Designing a nanobody against a YlxR family protein

The target is a YlxR family protein from Actinomycetes, possibly a single domain of it: MTTNPRMCVGCRRRDSRKNLVRVVCVDSTLVVDEEAQYQGRGAWIHAEANCCALAVRPGVLERALRVRQLDSGALRQWTHTVQEPGSRNGDPVLTREKESG

The starting binder is a nanobody of 121 residues: QVQLVESGGGLVQPGGSLRLSCAASGITFSFRSAGWYRQAPGKQRELVARSPFIGPTKYADSVKGRFTISRDNDKSTVYLQMNSLKPEDTAVYYCNIRRVLGYDSPGDESWGQGTQVTVSS

This is the structural model for those sequences.
Amino acid sequence: MTTNPRMCVGCRRRDSRKNLVRVVCVDSTLVVDEEAQYQGRGAWIHAEANCCALAVRPGVLERALRVRQLDSGALRQWTHTVQEPGSRNGDPVLTREKESG
Amino acid sequence: QVQLVESGGGLVQPGGSLRLSCAASGITFSFRSAGWYRQAPGKQRELVARSPFIGPTKYADSVKGRFTISRDNDKSTVYLQMNSLKPEDTAVYYCNIRRVLGYDSPGDESWGQGTQVTVSS
């Protein structure tokens, strides 16, 4: 069953919530609401690096969440790490141990 | 191929302590959500503690102040320190690792096989 779609604040396209992650502001820090437990205003982002990179550009999440200050550093760091050569789908560049496993 | 191995369960007296470990192979925990769940006989599996991808740690009300989740990213291991154990904590404890972001399989989960904790006089 299709749930009510949401617009990704990164790419501005609507999509099913299964392809999106909800984020909120808690104490001026970006939090990923994994289990729909945070009340208040949220924003939705495609659960992938390109859309997250767009969302963490200055002003984007602040405007969507209606906040003056927002630390989105943890999400920003993830987007840089997974865009490095050799990284795989949400994982950083992995060592030899993963290849043997 | 993510494999999760729980250890550290056992039989303890009320008031005792145990430290559960969940070692994962094939992933790093730095960009994962990790948690501990438990299931007592005849009951549904319930959240005990969760260390989310981005956000504050969460605990079930029944364990706050007694249990602490932590992780060692260098060892790809998540821990549950359980203090002041009570008979009601008796259950099989399961480790859960979730991919929150990624191009394929966001929301994908891995579960361990479980480790028994029994609190009895």

The site spans target strands around Val21 and Val32, an acidic loop carrying Glu34 and Glu35, and a helix bearing Leu75 and Trp78. The binder reaches it with three loops, CDR1, CDR2 and CDR3. Numbering is sequential along each chain, not by an antibody scheme. All structures and outcomes here are computed, not measured.

What happens if the first trial changes binder Ser33 to Lys, Ile54 to Phe and Leu101 to Phe? Ser33 hydrogen-bonds to target Glu34, Ile54 lies against Val32, Ala74 and Leu75, and Leu101 touches Val21, Ala47, Cys52 and Trp78. The predicted effect is strongly negative. No reliable pose emerges; three larger side chains may crowd the interface.

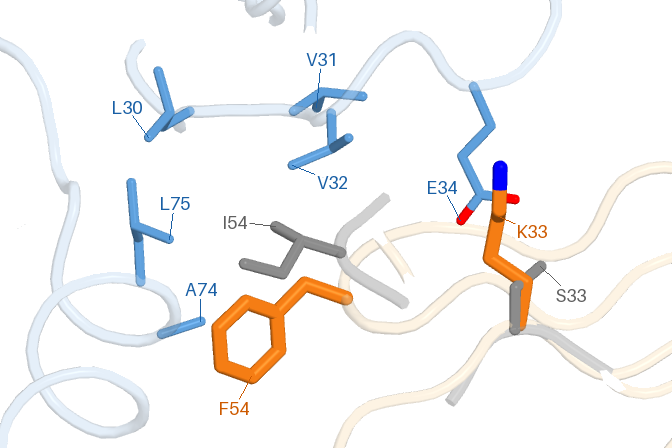
Ile54 to Phe and Ser33 to Lys on the earlier pose near target Val32 and Glu34, with old side chains gray, new ones orange and target residues blue. Each close-up shows one of several predicted models, with close polar atoms joined by dashes; the discussion ignores those that don't recur across predictions.

How does the starting design take Pro56 to Glu, where the CDR2 proline rests on target Val31? This is predicted to be very harmful, and the binding mode becomes uncertain. Glutamate probably suits valine poorly, and the loop may miss proline's rigidity.

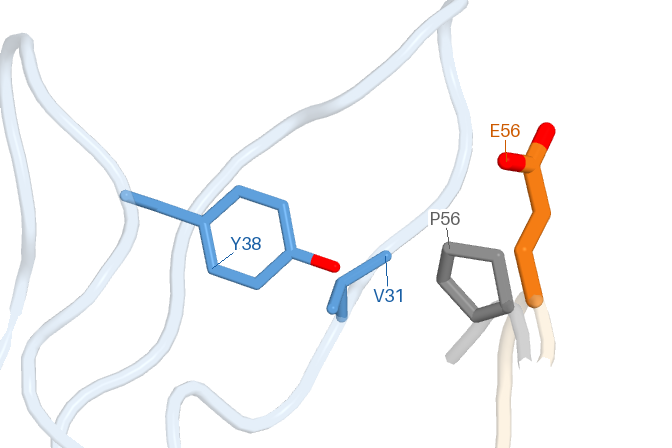
Pro56 to Glu on the earlier pose, near target Val31 and Tyr38.

What about Ile54 to Phe alone? Besides its hydrophobic contacts, binder Ile54 makes a backbone hydrogen bond with target Val32. The predicted effect is negative. In a different pose, the ring adds contacts with Val23, Leu30 and Val31, but the backbone bond is gone. Its bulk may push the two backbones out of alignment.

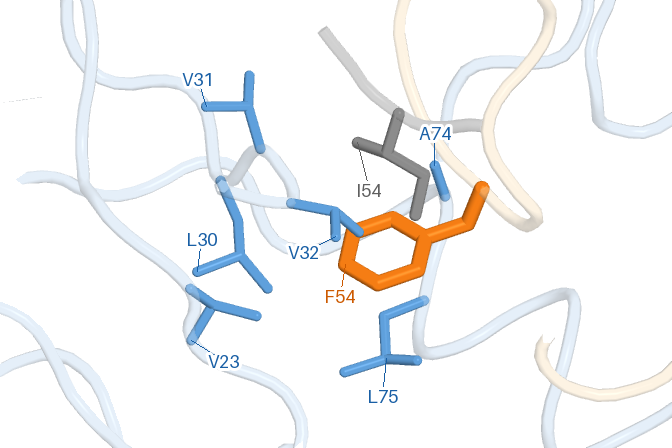
Ile54 to Phe among target Val23, Leu30, Val32 and Leu75.

Binder Arg50 in CDR2 forms salt bridges with target Glu34 and Glu35, so what follows from Arg50 to Ala? The substitution is predicted to be very harmful. The pose changes and alanine makes no lasting contact, suggesting that the positive charge helps place the starting design on the acidic loop.

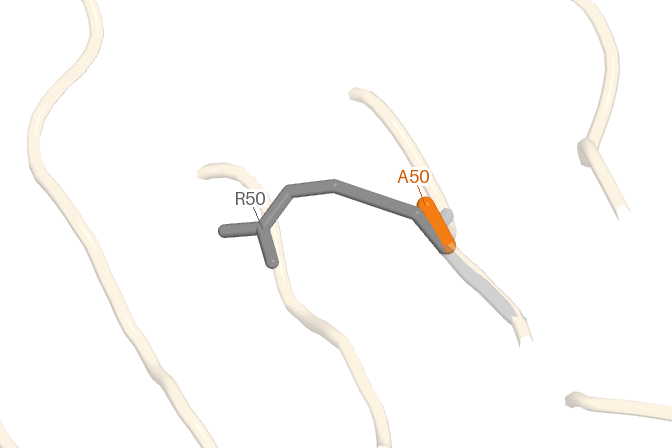
Arg50 to Ala, with the old binder laid onto the new pose and no target residue close enough to draw.

How do Thr28 to Ser, Arg99 to Gly and Leu101 to Val fare together? Binder Thr28 touches target Pro92, Arg99 bonds to Asn89 and Asp91, and Leu101 lies between Val21 and Trp78. The predicted effect is positive, and all three are carried forward in the best design so far. Ser28 and Gly99 make no persistent contacts, while Val101 touches Asn19, Val21 and Ala47. As the pose shifts, binder Ser30 gains a hydrogen bond to Trp78 and Phe31 reaches Ala47, while Arg32 loses its salt bridge to Asp91 and Arg50 its bridge to Glu35. Releasing the target's tail may allow a better fit on its folded body, though no single substitution can be credited.

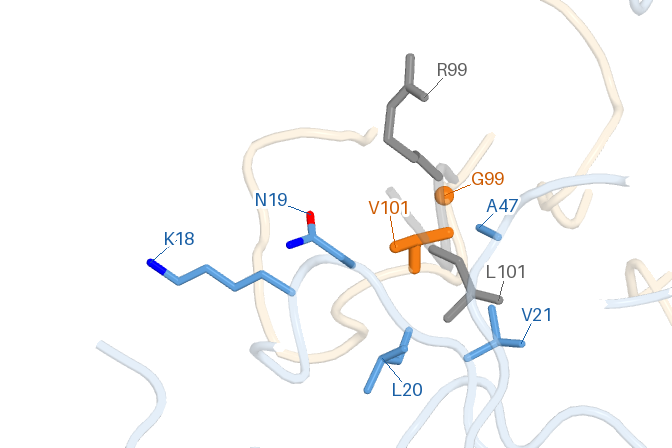
Leu101 to Val and Arg99 to Gly near target Asn19, Val21 and Ala47, with the old binder laid onto the new pose.

What comes of Ile54 to Leu, Val101 to Ala and Gly102 to Phe in this design? Binder Ile54 holds target Val32, Val101 touches Val21 and its neighbors, and Gly102 shares a backbone hydrogen bond with Leu20. The combination is predicted to be very harmful. Leu54 keeps isoleucine's contacts, but Ala101 loses hold. Phe102 meets Arg17, Arg22, Ala36 and Trp44, while binder Tyr103 leaves Trp44. The CDR3 rearrangement seems the likelier cause.

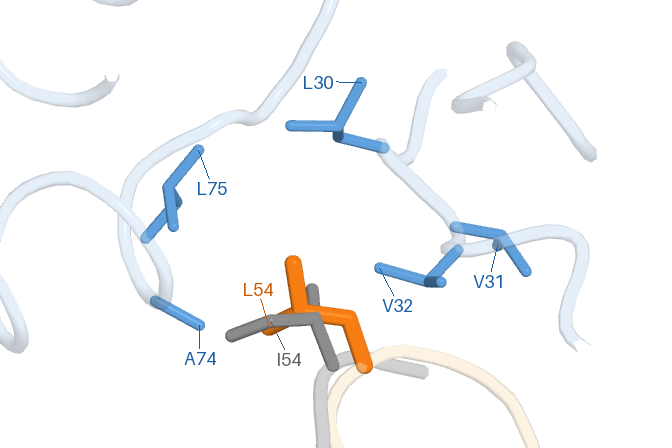
Ile54 to Leu beside target Val32, Ala74 and Leu75.

Suppose instead that Phe31 goes to Ile, Ile54 to Val and Gly102 to Val? Binder Phe31 contacts target Val21, Ala47, Glu48, Cys52 and Trp78, while the other two bond to the backbone at Val32 and Leu20. The predicted effect is strongly negative, with no dependable pose. Shrinking two hydrophobic anchors could leave gaps, though Val102 may contribute too.

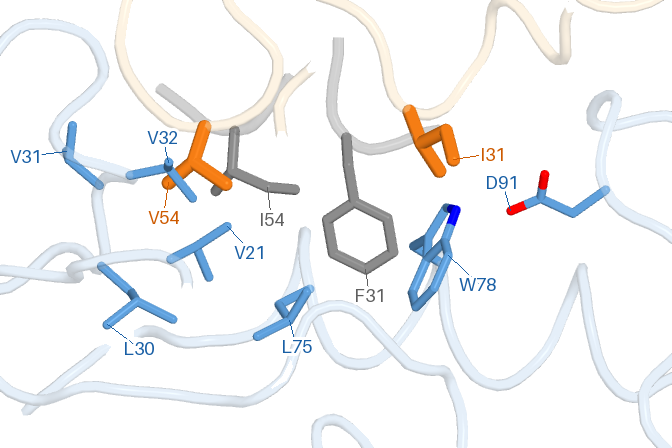
Ile54 to Val and Phe31 to Ile on the earlier pose, near target Val21, Val32 and Trp78.

What does Ser30 to Thr do, given that this CDR1 serine touches and hydrogen-bonds to target Trp78? It is predicted to be harmful. Threonine still touches the ring but loses the bond, and in the shifted pose CDR2 loses contacts with Leu75, Val31 and the Val32 backbone. The extra methyl group may nudge the binder out of place.

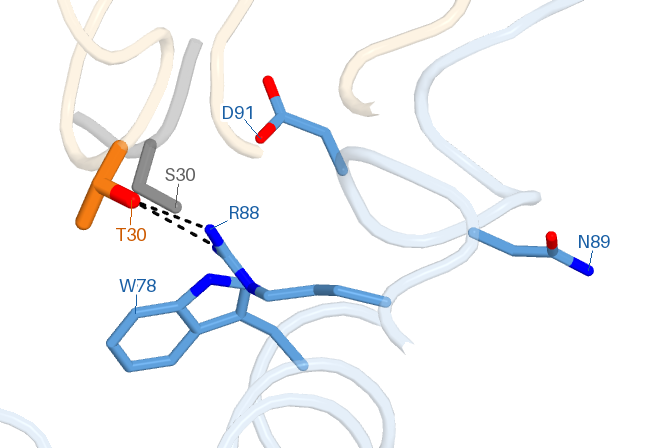
Ser30 to Thr near target Trp78, Arg88 and Asp91.

Binder Arg50 now only grazes target Glu34, so how does Arg50 to Tyr turn out? The predicted effect is negative. Tyrosine hydrogen-bonds to Glu34, but binder Pro56 comes away from Val31. A positive charge may still matter near the acidic loop without a close salt bridge.

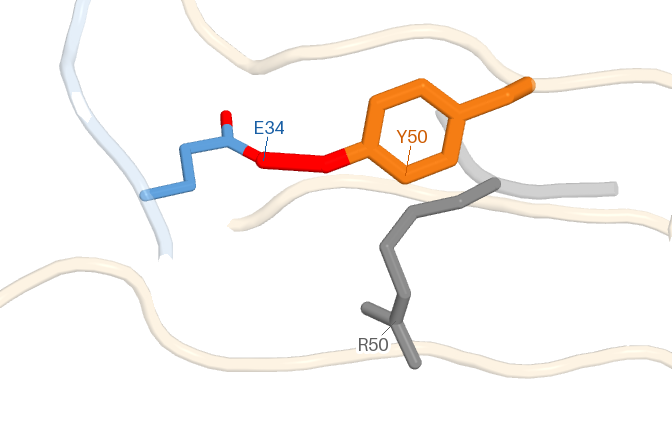
Arg50 to Tyr beside target Glu34.

What if a trial combines Phe53 to Val, Gly102 to Phe and Asp104 to Lys? Binder Phe53 lies on target Leu75 and Trp78 and bonds to Glu34 through its backbone, Gly102 bonds to Leu20, and Asp104 has no regular partner. This set is predicted to be very harmful and yields no trustworthy pose. Losing the ring against the helix is one plausible cause.

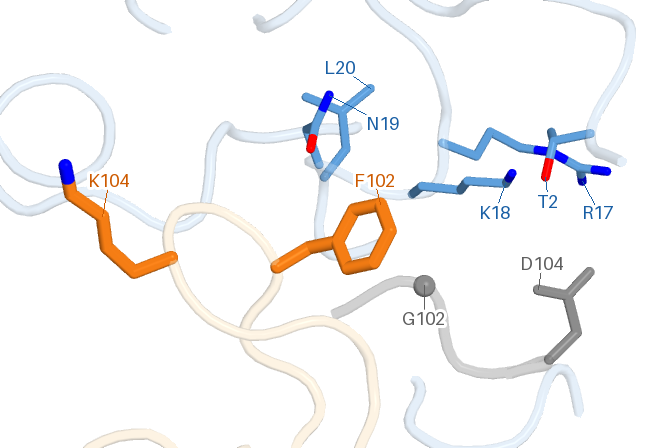
Gly102 to Phe and Asp104 to Lys on the earlier pose, near target Arg17 and Leu20.

Where do Ser28 to Ala, Arg98 to Phe and Tyr103 to Leu lead? Binder Ser28 has no lasting contact, Arg98 forms a salt bridge with target Glu35, and Tyr103 touches Arg22, Ala36 and Trp44. The predicted effect is strongly negative. The pose is unresolved, perhaps because CDR3 loses both a charge pair and its ring against Trp44.

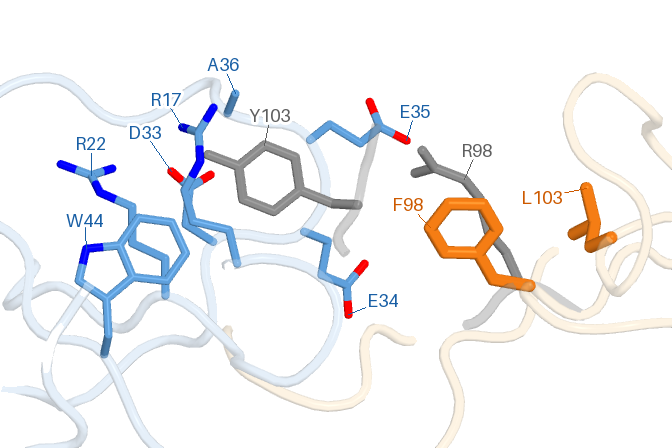
Tyr103 to Leu and Arg98 to Phe on the earlier pose, near target Arg22, Glu35 and Trp44.

And Ser28 to Ile with Phe53 to Val and Tyr103 to His? Binder Ser28 is free of the target, whereas Phe53 and Tyr103 lean on target Trp78 and Trp44 respectively. These are predicted to be very harmful together, leaving the placement uncertain. Smaller side chains probably cover the tryptophans less well.

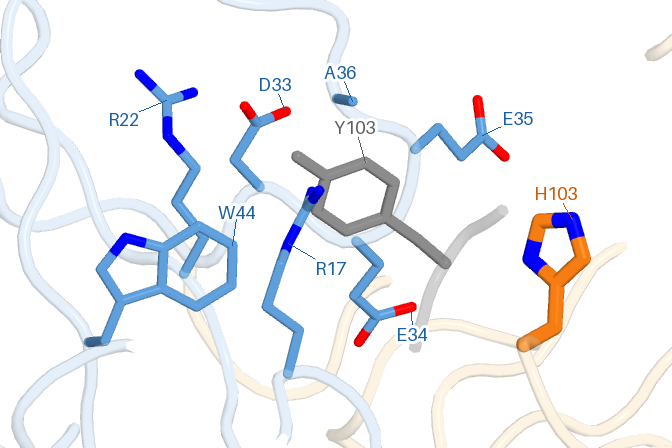
Tyr103 to His near target Arg22, Ala36 and Trp44.

What is the effect of Ser28 to Ala alone, at a CDR1 position with no stable target contact? The predicted effect is negative. Alanine finds no partner either, yet binder Val100 loses target Val32 and Val101 loses Val21. Local contacts do not explain this distant change.

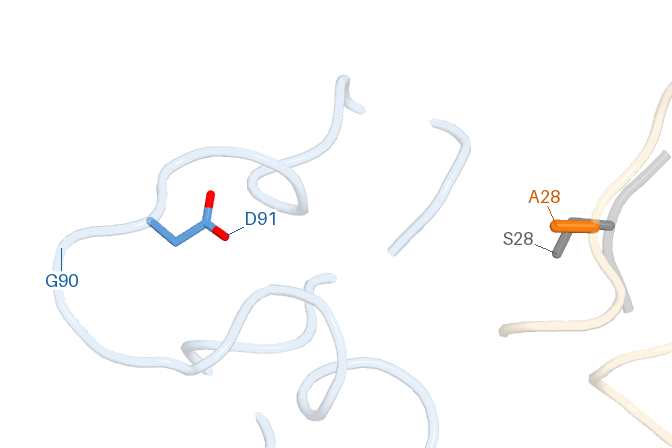
Ser28 to Ala near target Gly90 and Asp91.

How about Ser28 to Arg, Phe31 to Gln and Asp104 to Ser? Of these binder residues, only Phe31 holds the target steadily, around Cys52 and Trp78. The trio is predicted to be very harmful, and no convincing pose appears. Polar glutamine is probably a poor replacement in that largely hydrophobic patch.

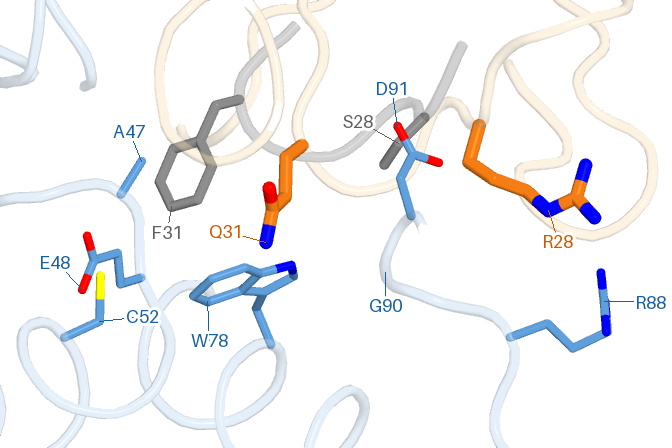
Phe31 to Gln and Ser28 to Arg near target Cys52, Trp78 and Asp91.

Binder Val100 in CDR3 sits against target Val32 and Glu34, so what does Val100 to Ile bring? The predicted effect is strongly negative. Isoleucine also reaches Val21, and binder Gly102 gains a backbone bond with Arg17, but Ile54 loses its backbone bond with Val32. One extra carbon may wedge CDR2 away from that strand.

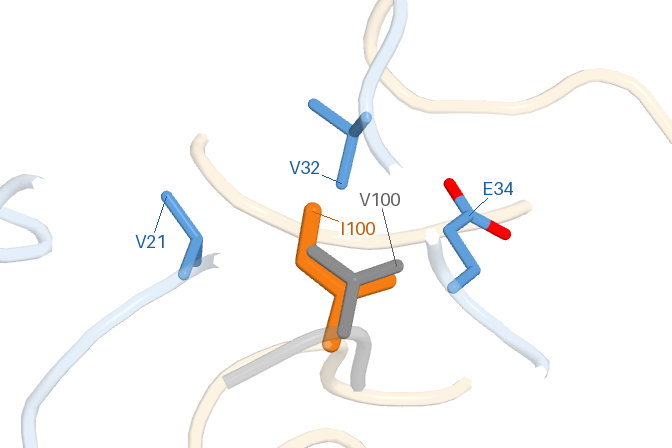
Val100 to Ile among target Val21, Val32 and Glu34.

What results from Phe53 to Leu, Val101 to Trp and Tyr103 to Trp? These binder residues touch target Leu75 and Trp78, the area around Val21, and the area around Trp44, respectively. The change is predicted to be very harmful, with no credible pose. Two tryptophans may overfill the space around CDR3, although Leu53 could share the blame.

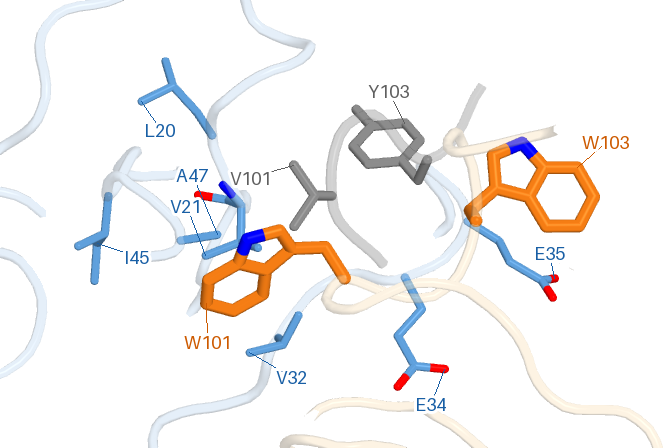
Val101 to Trp and Tyr103 to Trp on the earlier pose, near target Leu20, Val21 and Glu34.

What happens with Ser30 to Ile, Ser33 to Leu and Phe53 to Leu? The binder's two serines hydrogen-bond to target Trp78 and Glu34, and Phe53 touches Leu75 and Trp78. The predicted effect is strongly negative. The binder finds no settled position, plausibly because bulky nonpolar groups replace two small hydroxyl-bearing ones.

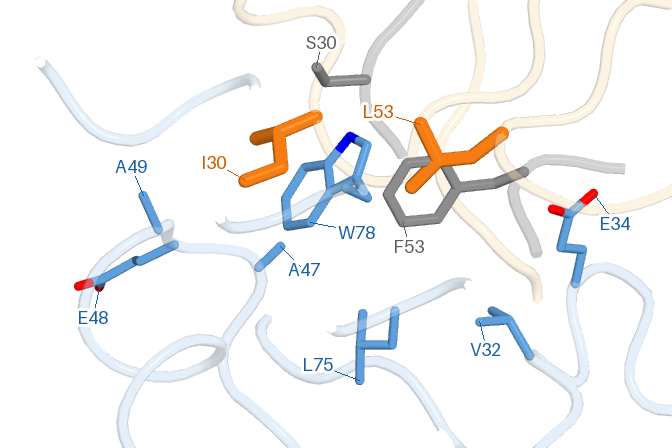
Ser30 to Ile and Phe53 to Leu near target Glu34, Leu75 and Trp78.

How does Ser30 to Leu fare alone, in place of the binder's hydrogen-bond partner for target Trp78? It is predicted to be very harmful. Leucine touches Trp78 and Val82 but cannot make the bond. Together with the threonine result, this suggests that the spot suits a small polar residue.

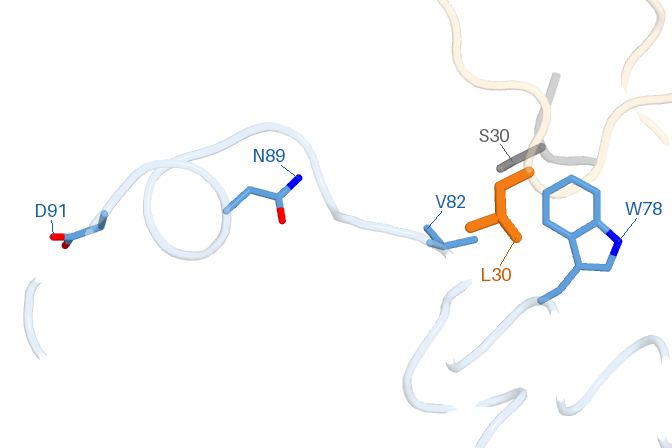
Ser30 to Leu beside target Trp78 and Val82.

What does Gly102 to Leu do, where the binder's glycine bonds to the backbone of target Leu20? The predicted effect is positive, and the substitution is kept. In a shifted pose, leucine gives up that bond and lies against Arg22 and the loop from Asp33 to Ala36. Binder Tyr103 gains a hydrogen bond to Arg17, Val101 trades Asn19 and Val21 for Lys18, and Ser30 loses its bond to Trp78. Leucine probably fills space that glycine leaves empty. Phenylalanine and valine appear here only alongside other substitutions, so their own effects are unknown.

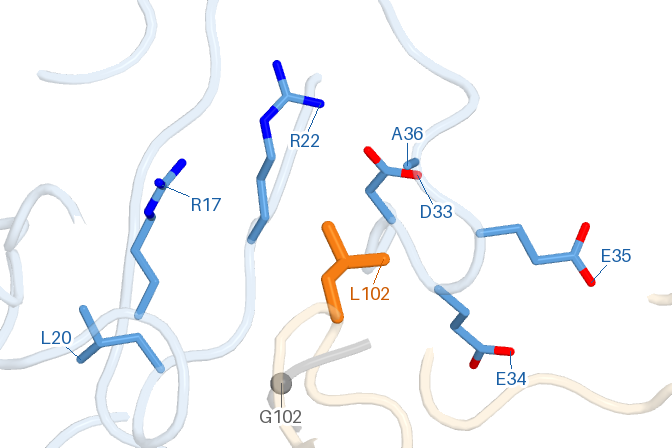
Gly102 to Leu near target Arg17, Arg22 and Asp33 to Ala36.

The best design overall carries Thr28 to Ser, Arg99 to Gly, Leu101 to Val and Gly102 to Leu. Its modelled interface is confident, and it is predicted to be far better than the start: QVQLVESGGGLVQPGGSLRLSCAASGISFSFRSAGWYRQAPGKQRELVARSPFIGPTKYADSVKGRFTISRDNDKSTVYLQMNSLKPEDTAVYYCNIRGVVLYDSPGDESWGQGTQVTVSS

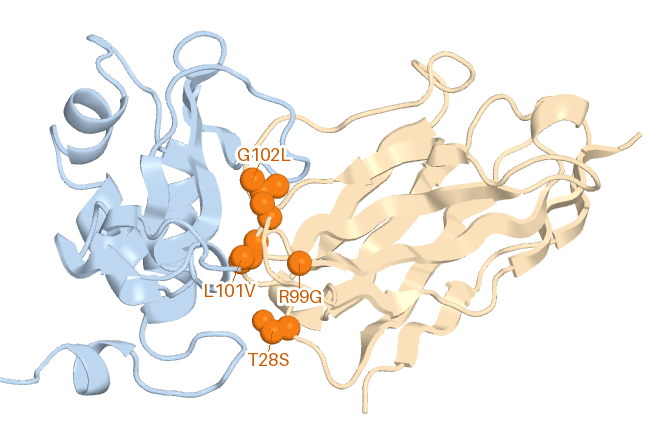
The final complex, with the target pale blue, the binder pale orange and side chains that differ from the start as orange spheres.

For this target, the predictions favor a close fit on the folded body. Binder Ile54 bonds to the backbone of target Val32, with Pro56 on Val31 and a compact Val100 nearby. Rings at binder Phe31 and Phe53 cover target Trp78, and Tyr103 meets Trp44 and Arg17, though these three are tested only in combinations. Along the acidic loop, the favored binder keeps Ser33 bonded to Glu34, Arg98 paired with Glu35 and Arg50 in place, and adds a medium hydrophobic side chain, Leu102, next to Val101. Small serines are preferred at binder positions 28 and 30. The predictions argue against extra bulk at 30, 54 or 100, glutamate at 56 and removing the charge at 50. New contacts do not appear to repay the loss of the backbone bond to Val32.